Researcher: The target is a putative Rieske (2Fe-2S) domain protein from Nitrososphaerota.

Target sequence: MNDGYYRPVCRSDELKDDSMRVFRVDSTDVLVGRRNGKLFACNNSCPHRGASLSKGEFKDDNIVCYMHGYEYNVFTGKLENMKSWKKEETWVEQNPEWRKSGDLVLYEIKEHGGTVYVRL

Starting binder: QGRFSGLFTRENVEIWKRRLERLDKLIVEMGNKADSKKEREKVLELHDIWYEIASEVLEFEKQ

The two are predicted to dock like this:
Amino acid sequence: MNDGYYRPVCRSDELKDDSMRVFRVDSTDVLVGRRNGKLFACNNSCPHRGASLSKGEFKDDNIVCYMHGYEYNVFTGKLENMKSWKKEETWVEQNPEWRKSGDLVLYEIKEHGGTVYVRL
Amino acid sequence: QGRFSGLFTRENVEIWKRRLERLDKLIVEMGNKADSKKEREKVLELHDIWYEIASEVLEFEKQ
């Protein structure tokens, strides 16, 4: 259970629908976005191998990591797709340690008084 | 027969696997620092080559 404090990250109108931005909160890079009107916040580092998720794209409620093509639901955090982009038949894709990924690390997020807040 | 097939021998393939593992990490780091469309496209081109080499390692090991 996290009893920490909400930190302001931006004004509500700075975060357009279907967009995302990275904010430094304490010592963590946090990806903050709005998708179909709903806010989300997660660690910006892709759980697979550390690529910046902010460089990815939305696909439905998932973020697609641009480096290896893994997909994660931005609201539940769940890993939804762990196939590599171009070659599922590489030696690395036969290696469970290379393929391994956790879910997104989600953070609490809220909107109040025209400001977006995140709690790690 | 791939364009990198001549790189591998029974004696060196595990070394190449370690090199490729490290190169994947370096390519991720380069991508994280790419600030322009042109830089990003170069990183992804390098990553495509990396995938090709990784595929040929698997082909070598099947023999």
């Amino acid at each position: 259970m996290n009893d920490g404090y909400y930190r302001p990250v931006c004004r509500s109108d700075e975060l357009k629908d279907d967009s995302m931005r990275v904010f430094r909160v304490d010592s963590t890079d946090v990806l903050v976005g709005r998708r179909n009107g709903k806010l989300f916040a997660c660690n910006n580092s892709c759980p697979h191998r550390g690529a910046s998720l902010s460089k990815g794209e939305f696909k439905d409620d998932n973020i697609v990591c641009y480096m290896h093509g893994y997909e994660y639901n931005v609201f539940t955090g769940k890993l939804e797709n762990m196939k590599s982009w171009k070659k599922e038949e590489t030696w690395v894709e036969q290696n469970p340690e290379w393929r391994k990924s956790g879910d997104l690390v989600l953070y609490e997020i809220k909107e109040h008084g025209g400001t977006v807040y995140v709690r790690l | 027969q791939g364009r990198f097939s001549g790189l591998f021998t029974r004696e060196n393939v595990e070394i190449w696997k370690r090199r490729l593992e490290r190169l994947d990490k370096l390519i991720v780091e380069m991508g994280n620092k790419a600030d322009s469309k042109k830089e990003r496209e170069k990183v992804l081109e390098l990553h495509d080559i990396w995938y090709e080499i990784a595929s040929e390692v698997l082909e070598f090991e099947k023999q």

All structures and outcomes here are computed predictions, not laboratory measurements.

The first step changes the binder's aspartate 24 to glutamate and tyrosine 51 to aspartate. Asp24 contacts target Arg49, His68 and Trp98, and Tyr51 target Ser84 and Lys87. What happens?

Modeller: Computed binding goes up, and both substitutions stay. Glu24 retains the Arg49 salt bridge and Trp98 hydrogen bond. Asp51 hydrogen-bonds to the target's Val92 backbone, which may suit a short carboxylate, though either substitution could be responsible.

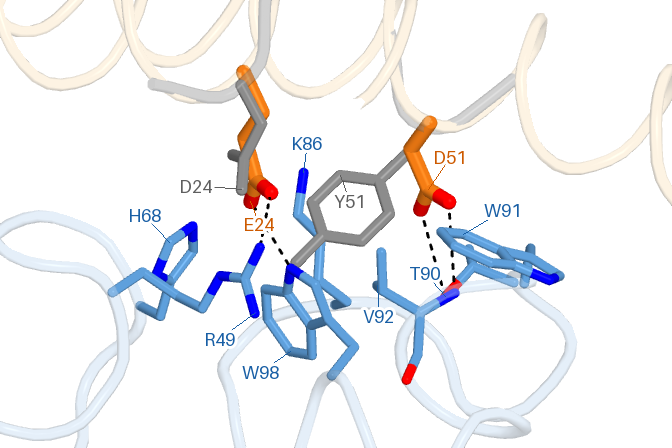
Aspartate 24 to glutamate and tyrosine 51 to aspartate (old gray, new orange), near target Arg49, Val92 and Trp98 (blue). Only one of the repeated predictions is pictured each time, with dashes for its possible hydrogen bonds; some don't hold up in repeat predictions, and the text doesn't count them.

Researcher: Next come isoleucine 27 to tyrosine, leucine 44 to isoleucine and aspartate 51 to asparagine. Ile27 grazes target Met67, Leu44 rests against it, and Asp51 holds Val92.

Modeller: Predicted binding falls sharply. Tyr27 still grazes Met67, Ile44 adds target Tyr66, and Asn51 leaves Val92 for target Lys86. The backbone bond may need the carboxylate.

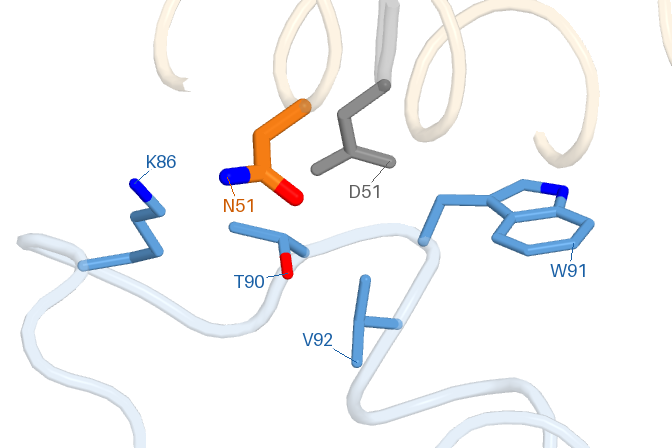
Aspartate 51 to asparagine, near target Lys86 and Val92.

Researcher: What about isoleucine 27 to leucine, beside target Met67, and leucine 58 to serine, against target Trp91?

Modeller: This is predicted to strengthen binding and becomes the best design so far. Both positions keep their contacts, leaving the cause unclear, though binder Asn32 gains a hydrogen bond to target Tyr66.

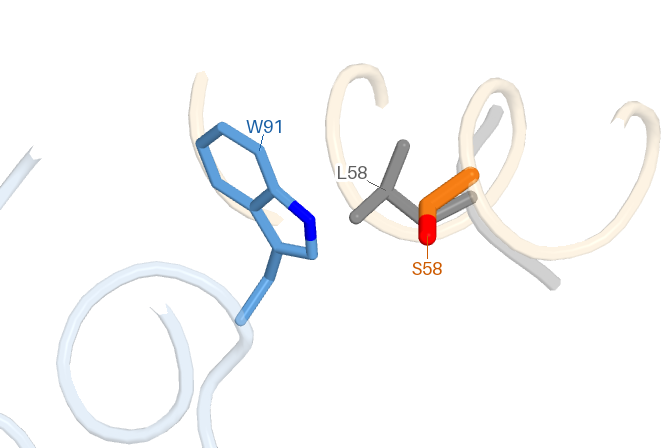
Leucine 58 to serine, near target Trp91.

Researcher: Then alanine 34 to serine and histidine 47 to glutamate? Ala34's backbone bonds to target Lys55, while His47 touches target Met67, His68, Lys86 and Trp98.

Modeller: Computed binding goes down. Ser34 keeps its bond. Glu47 pairs with Lys86 but loses His68 and Trp98, and binder Asp48 loses its own Lys86 salt bridge, perhaps cancelling any benefit.

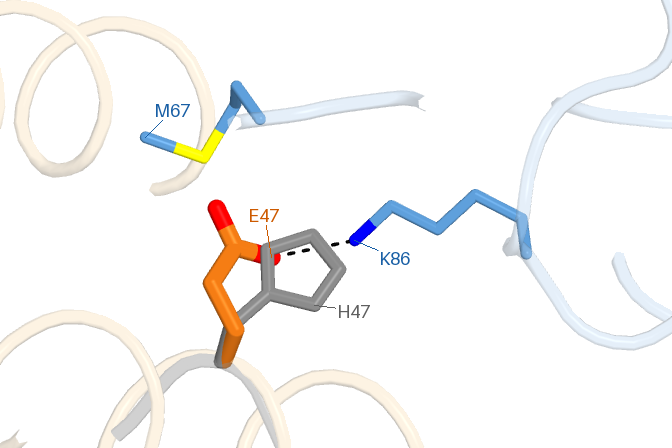
Histidine 47 to glutamate, near target Met67 and Lys86.

Researcher: And arginine 40 to leucine with serine 55 to glycine? Arg40 lies against target Lys55 and Tyr66, and Ser55 against target Trp91.

Modeller: They are predicted to weaken binding greatly. Leu40 keeps only Tyr66, and Gly55 just brushes target Thr90. Lost packing and a more flexible helix may outweigh removing the repulsion with Lys55.

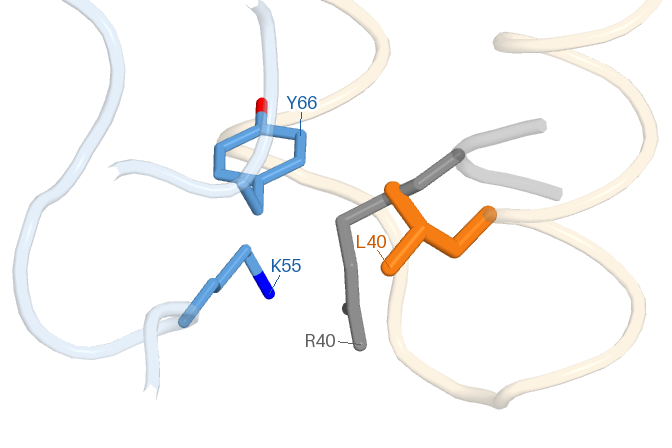
Arginine 40 to leucine, near target Lys55 and Tyr66.

Researcher: Now valine 28 to alanine, asparagine 32 to proline and alanine 54 to arginine. On the target, Val28 touches Gly50 and Met67, Asn32 hydrogen-bonds to Gly50, Ser52 and Tyr66, and Ala54 meets Trp91.

Modeller: Computed binding drops steeply, and the binder cannot be placed reliably. Proline probably disturbs both the first helix and those hydrogen bonds.

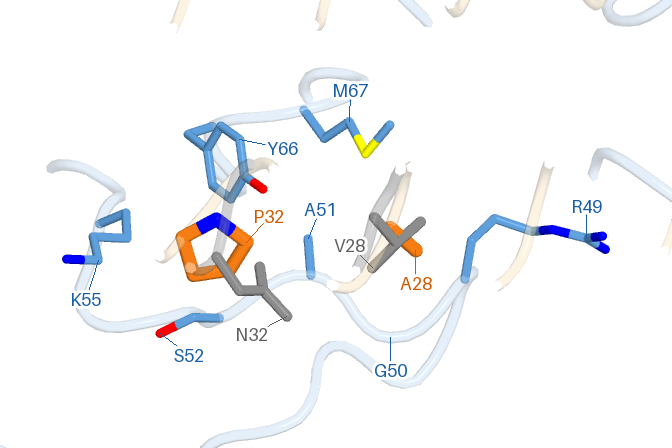
Valine 28 to alanine and asparagine 32 to proline, overlaid on the earlier pose near target Gly50, Ser52 and Met67.

Researcher: How about histidine 47 to glutamate with aspartate 51 to tyrosine? His47 bonds to target His68 and Lys86, and Asp51 to the target backbone at Trp91 and Val92.

Modeller: Predicted binding is much weaker. Glu47 bonds to His68, but Tyr51 merely leans on Lys86, suggesting the lost backbone bonds matter.

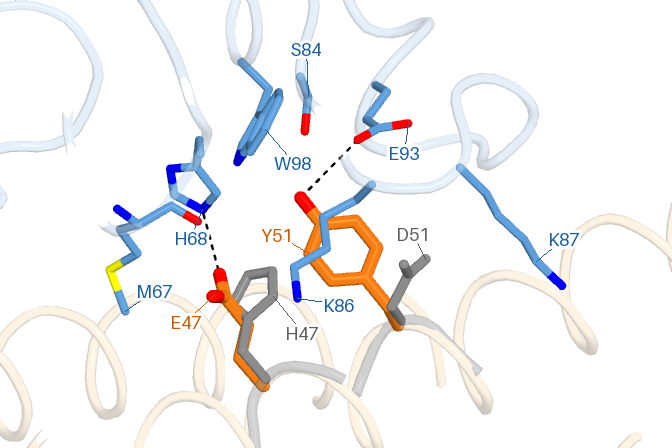
Histidine 47 to glutamate and aspartate 51 to tyrosine, near target His68 and Lys86.

Researcher: Take asparagine 32 to glutamate, aspartate 51 to tyrosine and serine 55 to valine. Asn32 holds the target's Gly50 loop, and the others touch target Trp91.

Modeller: Computed binding goes far down, with no dependable pose. Disrupting backbone bonds on separate target patches is a plausible cause.

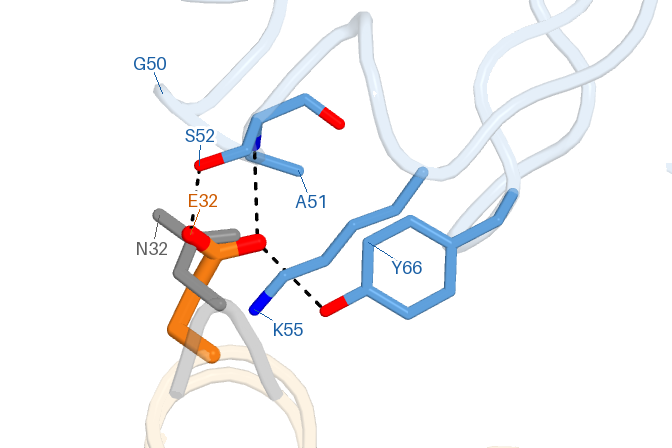
Asparagine 32 to glutamate, near target Gly50, Ser52 and Tyr66.

Researcher: What of glutamate 24 to tryptophan, leucine 27 to phenylalanine and tryptophan 50 to phenylalanine? On the target, Glu24 holds Arg49 and Trp98, Leu27 grazes Met67, and Trp50 meets Trp91, Val92 and Trp98.

Modeller: These are predicted to weaken binding severely. Trp24 only skims Trp98, Phe27 adds nothing, and Phe50 has no stable partner. Losing both the salt bridge and hydrophobic packing probably hurts.

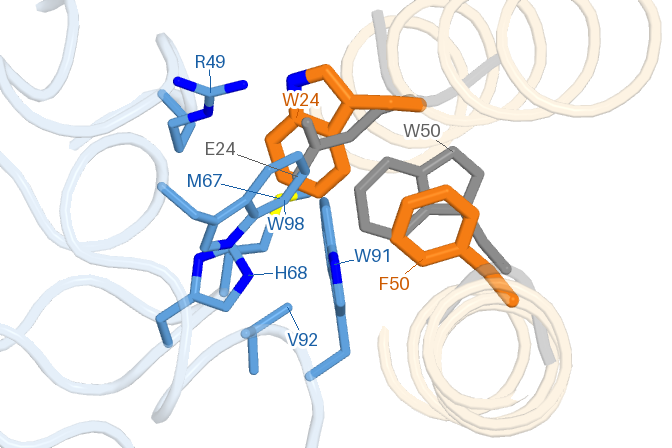
Glutamate 24 to tryptophan and tryptophan 50 to phenylalanine, near target Arg49, Trp91 and Trp98.

Researcher: And glutamate 24 to lysine with histidine 47 to asparagine, where the old residues hold target Arg49 and His68, respectively?

Modeller: Computed binding falls heavily, leaving the pose uncertain. Lys24 would put a positive charge beside Arg49, likely turning attraction into repulsion.

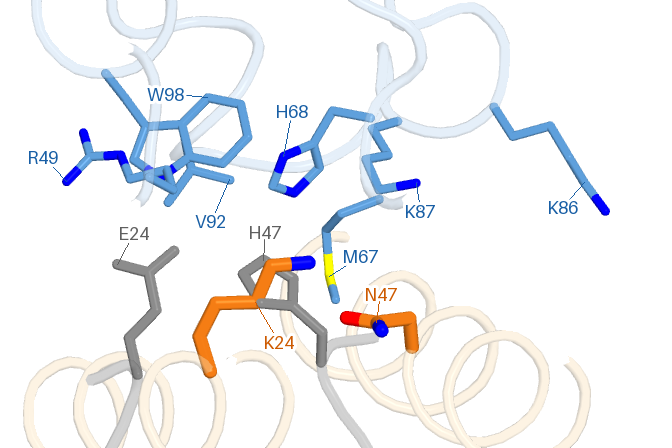
Glutamate 24 to lysine and histidine 47 to asparagine, near target Arg49 and His68.

Researcher: This step combines leucine 44 to tyrosine, histidine 47 to glutamate and serine 55 to glutamate. Leu44 and His47 touch target Met67, and Ser55 target Trp91.

Modeller: Predicted binding weakens. The binder shifts: Tyr44 brushes target Tyr66, while Glu47 and Glu55 pair with target Lys86 and Lys87. Glu55 also approaches target Glu89, whose like charge may offset those salt bridges.

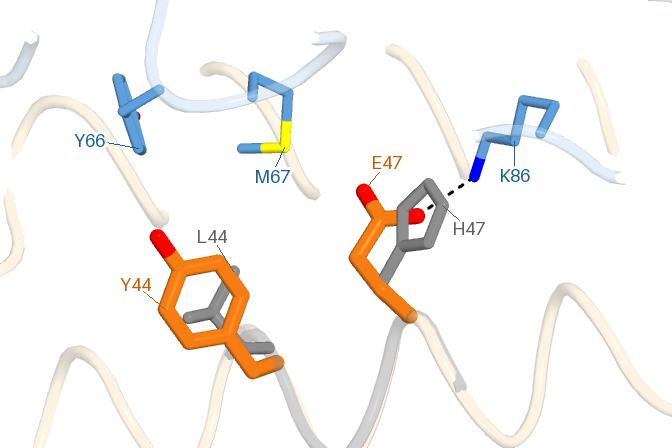
Leucine 44 to tyrosine and histidine 47 to glutamate, near target Tyr66, Met67 and Lys86.

Researcher: Next, glutamate 24 to leucine, arginine 40 to methionine and alanine 54 to serine? Their target partners include Arg49, Lys55 and Trp91, respectively.

Modeller: Computed binding goes down a long way. Met40 preserves its packing and Ser54 loosens against Trp91. Leu24 touches target Trp98 but cannot form the Arg49 salt bridge, a likely cost.

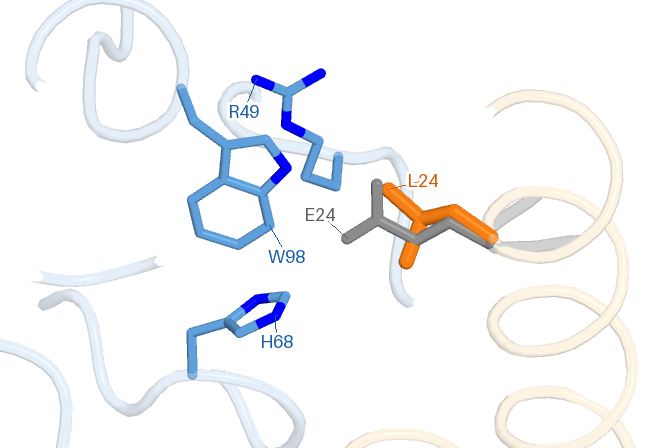
Glutamate 24 to leucine, near target Arg49 and Trp98.

Researcher: Then histidine 47 to glutamate, alanine 54 to glycine and serine 58 to glutamate? His47 bonds to target His68 and Lys86, and the others rest on target Trp91.

Modeller: Computed binding goes up, making this the best design so far. Glu47 both hydrogen-bonds to His68 and forms a salt bridge with Lys86. Gly54 hardly meets Trp91, but Glu58 bonds to it and binder Asp51 now packs against it. Earlier Glu47 variants held only His68 or Lys86, so engaging both may help, though no substitution is isolated.

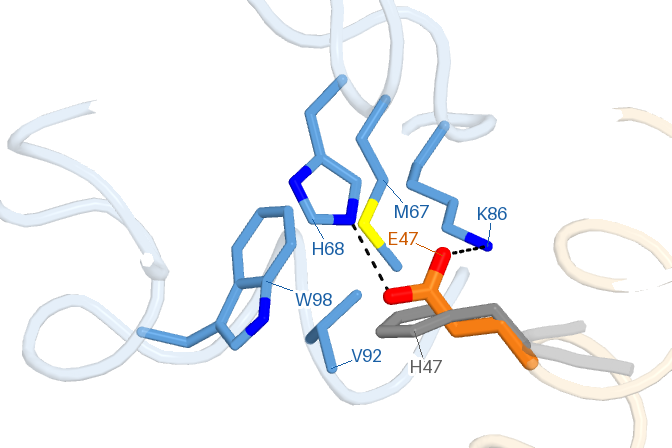
Histidine 47 to glutamate, near target His68 and Lys86.

Researcher: From there, leucine 44 to tyrosine and tryptophan 50 to valine? Leu44 touches target Met67, and Trp50 target Trp91 and Val92.

Modeller: The pair is predicted to weaken binding greatly. Tyr44 keeps Met67 and bonds to the target's Tyr66 backbone, but Val50 scarcely reaches Trp91. Valine is probably too small for that patch.

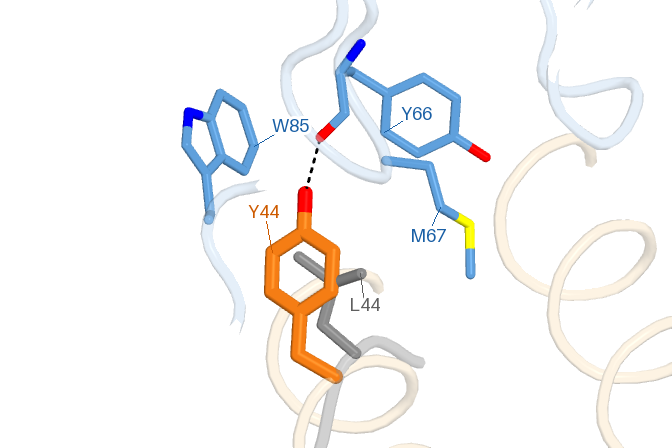
Leucine 44 to tyrosine, near target Tyr66 and Met67.

Researcher: What about asparagine 32 to glutamine and glutamate 47 to threonine? Asn32 bonds to target Gly50, Ser52 and Tyr66, and Glu47 to target His68 and Lys86.

Modeller: Predicted binding plunges, and no trustworthy pose emerges. Glutamine may place its amide too far out, while threonine lacks glutamate's reach and charge.

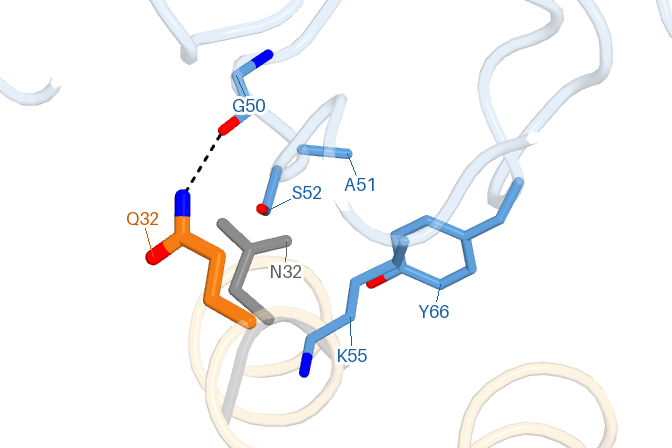
Asparagine 32 to glutamine, near target Gly50, Ser52 and Tyr66.

Researcher: Now aspartate 51 to tyrosine, glycine 54 to alanine and glutamate 58 to arginine, all at positions touching target Trp91.

Modeller: Computed binding is far lower. Ala54 and Arg58 lie against Trp91. Tyr51 bonds to target Thr90, which apparently cannot replace the bonds to the target's Trp91 and Val92 backbone.

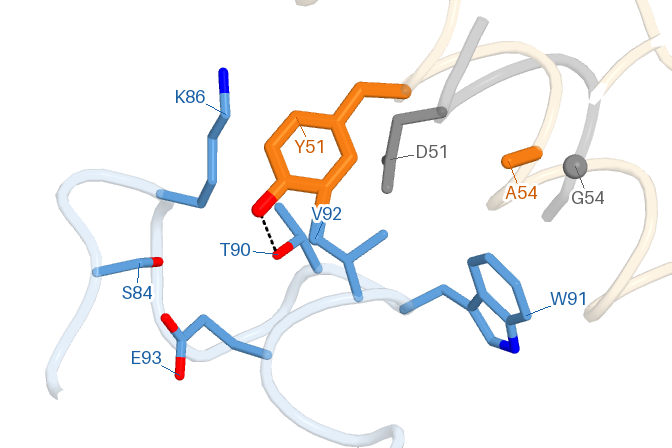
Aspartate 51 to tyrosine and glycine 54 to alanine, near target Thr90, Trp91 and Val92.

Researcher: And glutamate 24 to glutamine with asparagine 32 to aspartate? Glu24 pairs with target Arg49, and Asn32 holds the adjoining loop.

Modeller: They are predicted to weaken binding sharply. Gln24 loses the salt bridge, and Asp32 keeps target Ser52 and Tyr66 but loses Gly50. The shapes hardly change, so Glu24's charge or Asn32's hydrogen-bond donor probably matters.

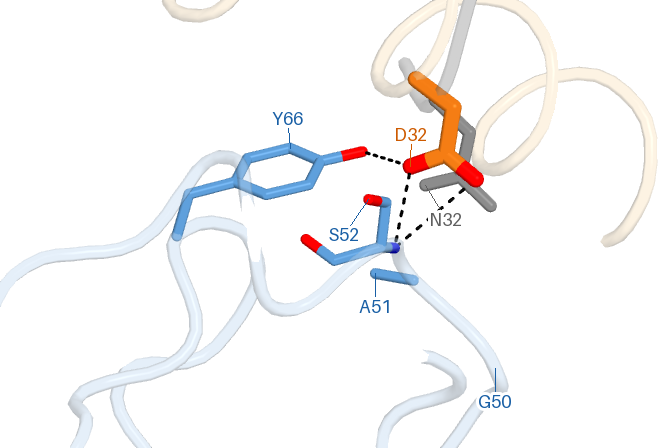
Asparagine 32 to aspartate, near target Gly50, Ser52 and Tyr66.

Researcher: How about asparagine 32 to leucine, at that same loop, and glycine 54 to leucine, where glycine grazes target Trp91?

Modeller: Computed binding drops greatly, without a reliable placement. Leu32's side chain cannot hydrogen-bond, and Leu54 may crowd Trp91.

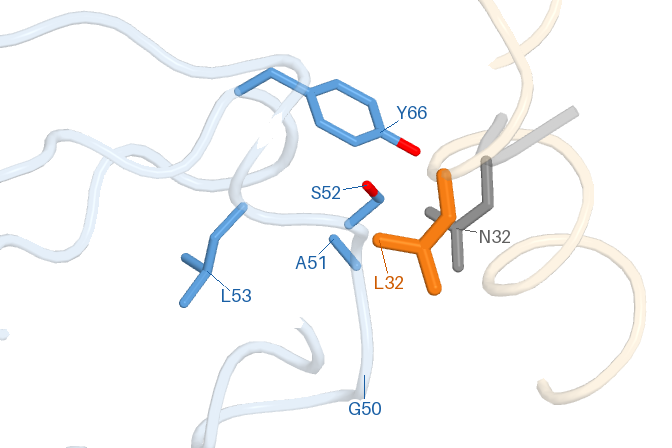
Asparagine 32 to leucine, overlaid on the earlier pose near target Gly50, Ser52 and Tyr66.

Researcher: And arginine 40 to leucine with aspartate 51 to isoleucine? Arg40 touches target Lys55 and Tyr66, and Asp51 target Thr90, Trp91 and Val92.

Modeller: Computed binding goes down. Leu40 retains only Tyr66. Ile51 touches target Lys86, Thr90 and Val92, but packing seems a poor replacement for backbone bonds.

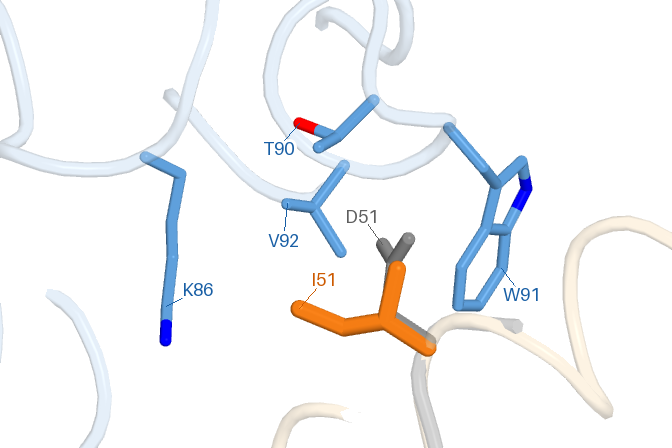
Aspartate 51 to isoleucine, near target Lys86, Thr90 and Val92.

Researcher: Which design is best overall?

Modeller: The one carrying Glu24, Leu27, Glu47, Asp51, Gly54 and Glu58. Its interface is confidently modelled, and its predicted binding is far stronger than the starting binder's.

Final binder: QGRFSGLFTRENVEIWKRRLERLEKLLVEMGNKADSKKEREKVLELEDIWDEIGSEVEEFEKQ

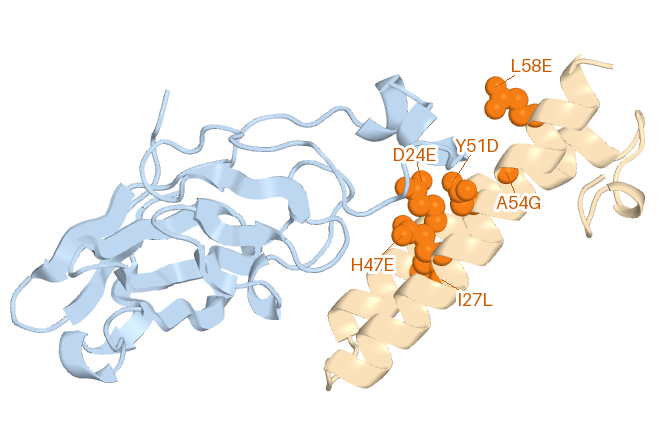
The final complex, with the target pale blue, the binder pale orange and changed side chains as orange spheres.

Researcher: What does this target want from a binder?

Modeller: Substitutions come in groups, so individual roles are inferred. On the binder's first helix, the predictions favor an acid at 24 for target Arg49, valine at 28 against target Gly50 and Met67, and asparagine at 32 to hydrogen-bond with target Gly50, Ser52 and Tyr66.

On the second helix, they favor Arg40 against target Lys55 and Tyr66, Leu44 on target Met67, and acids at 47 and 48 for target Lys86. Glu47 is favored only alongside Gly54 and Glu58, where it also holds target His68. Around target Trp91 and Val92, they favor bulky Trp50 for packing, short Asp51 for backbone bonds, a small residue at 54 and hydrogen-bonding Glu58.

They disfavor removing the negative charge at 24 or 51, and replacing Asn32 or Trp50, even with similar side chains.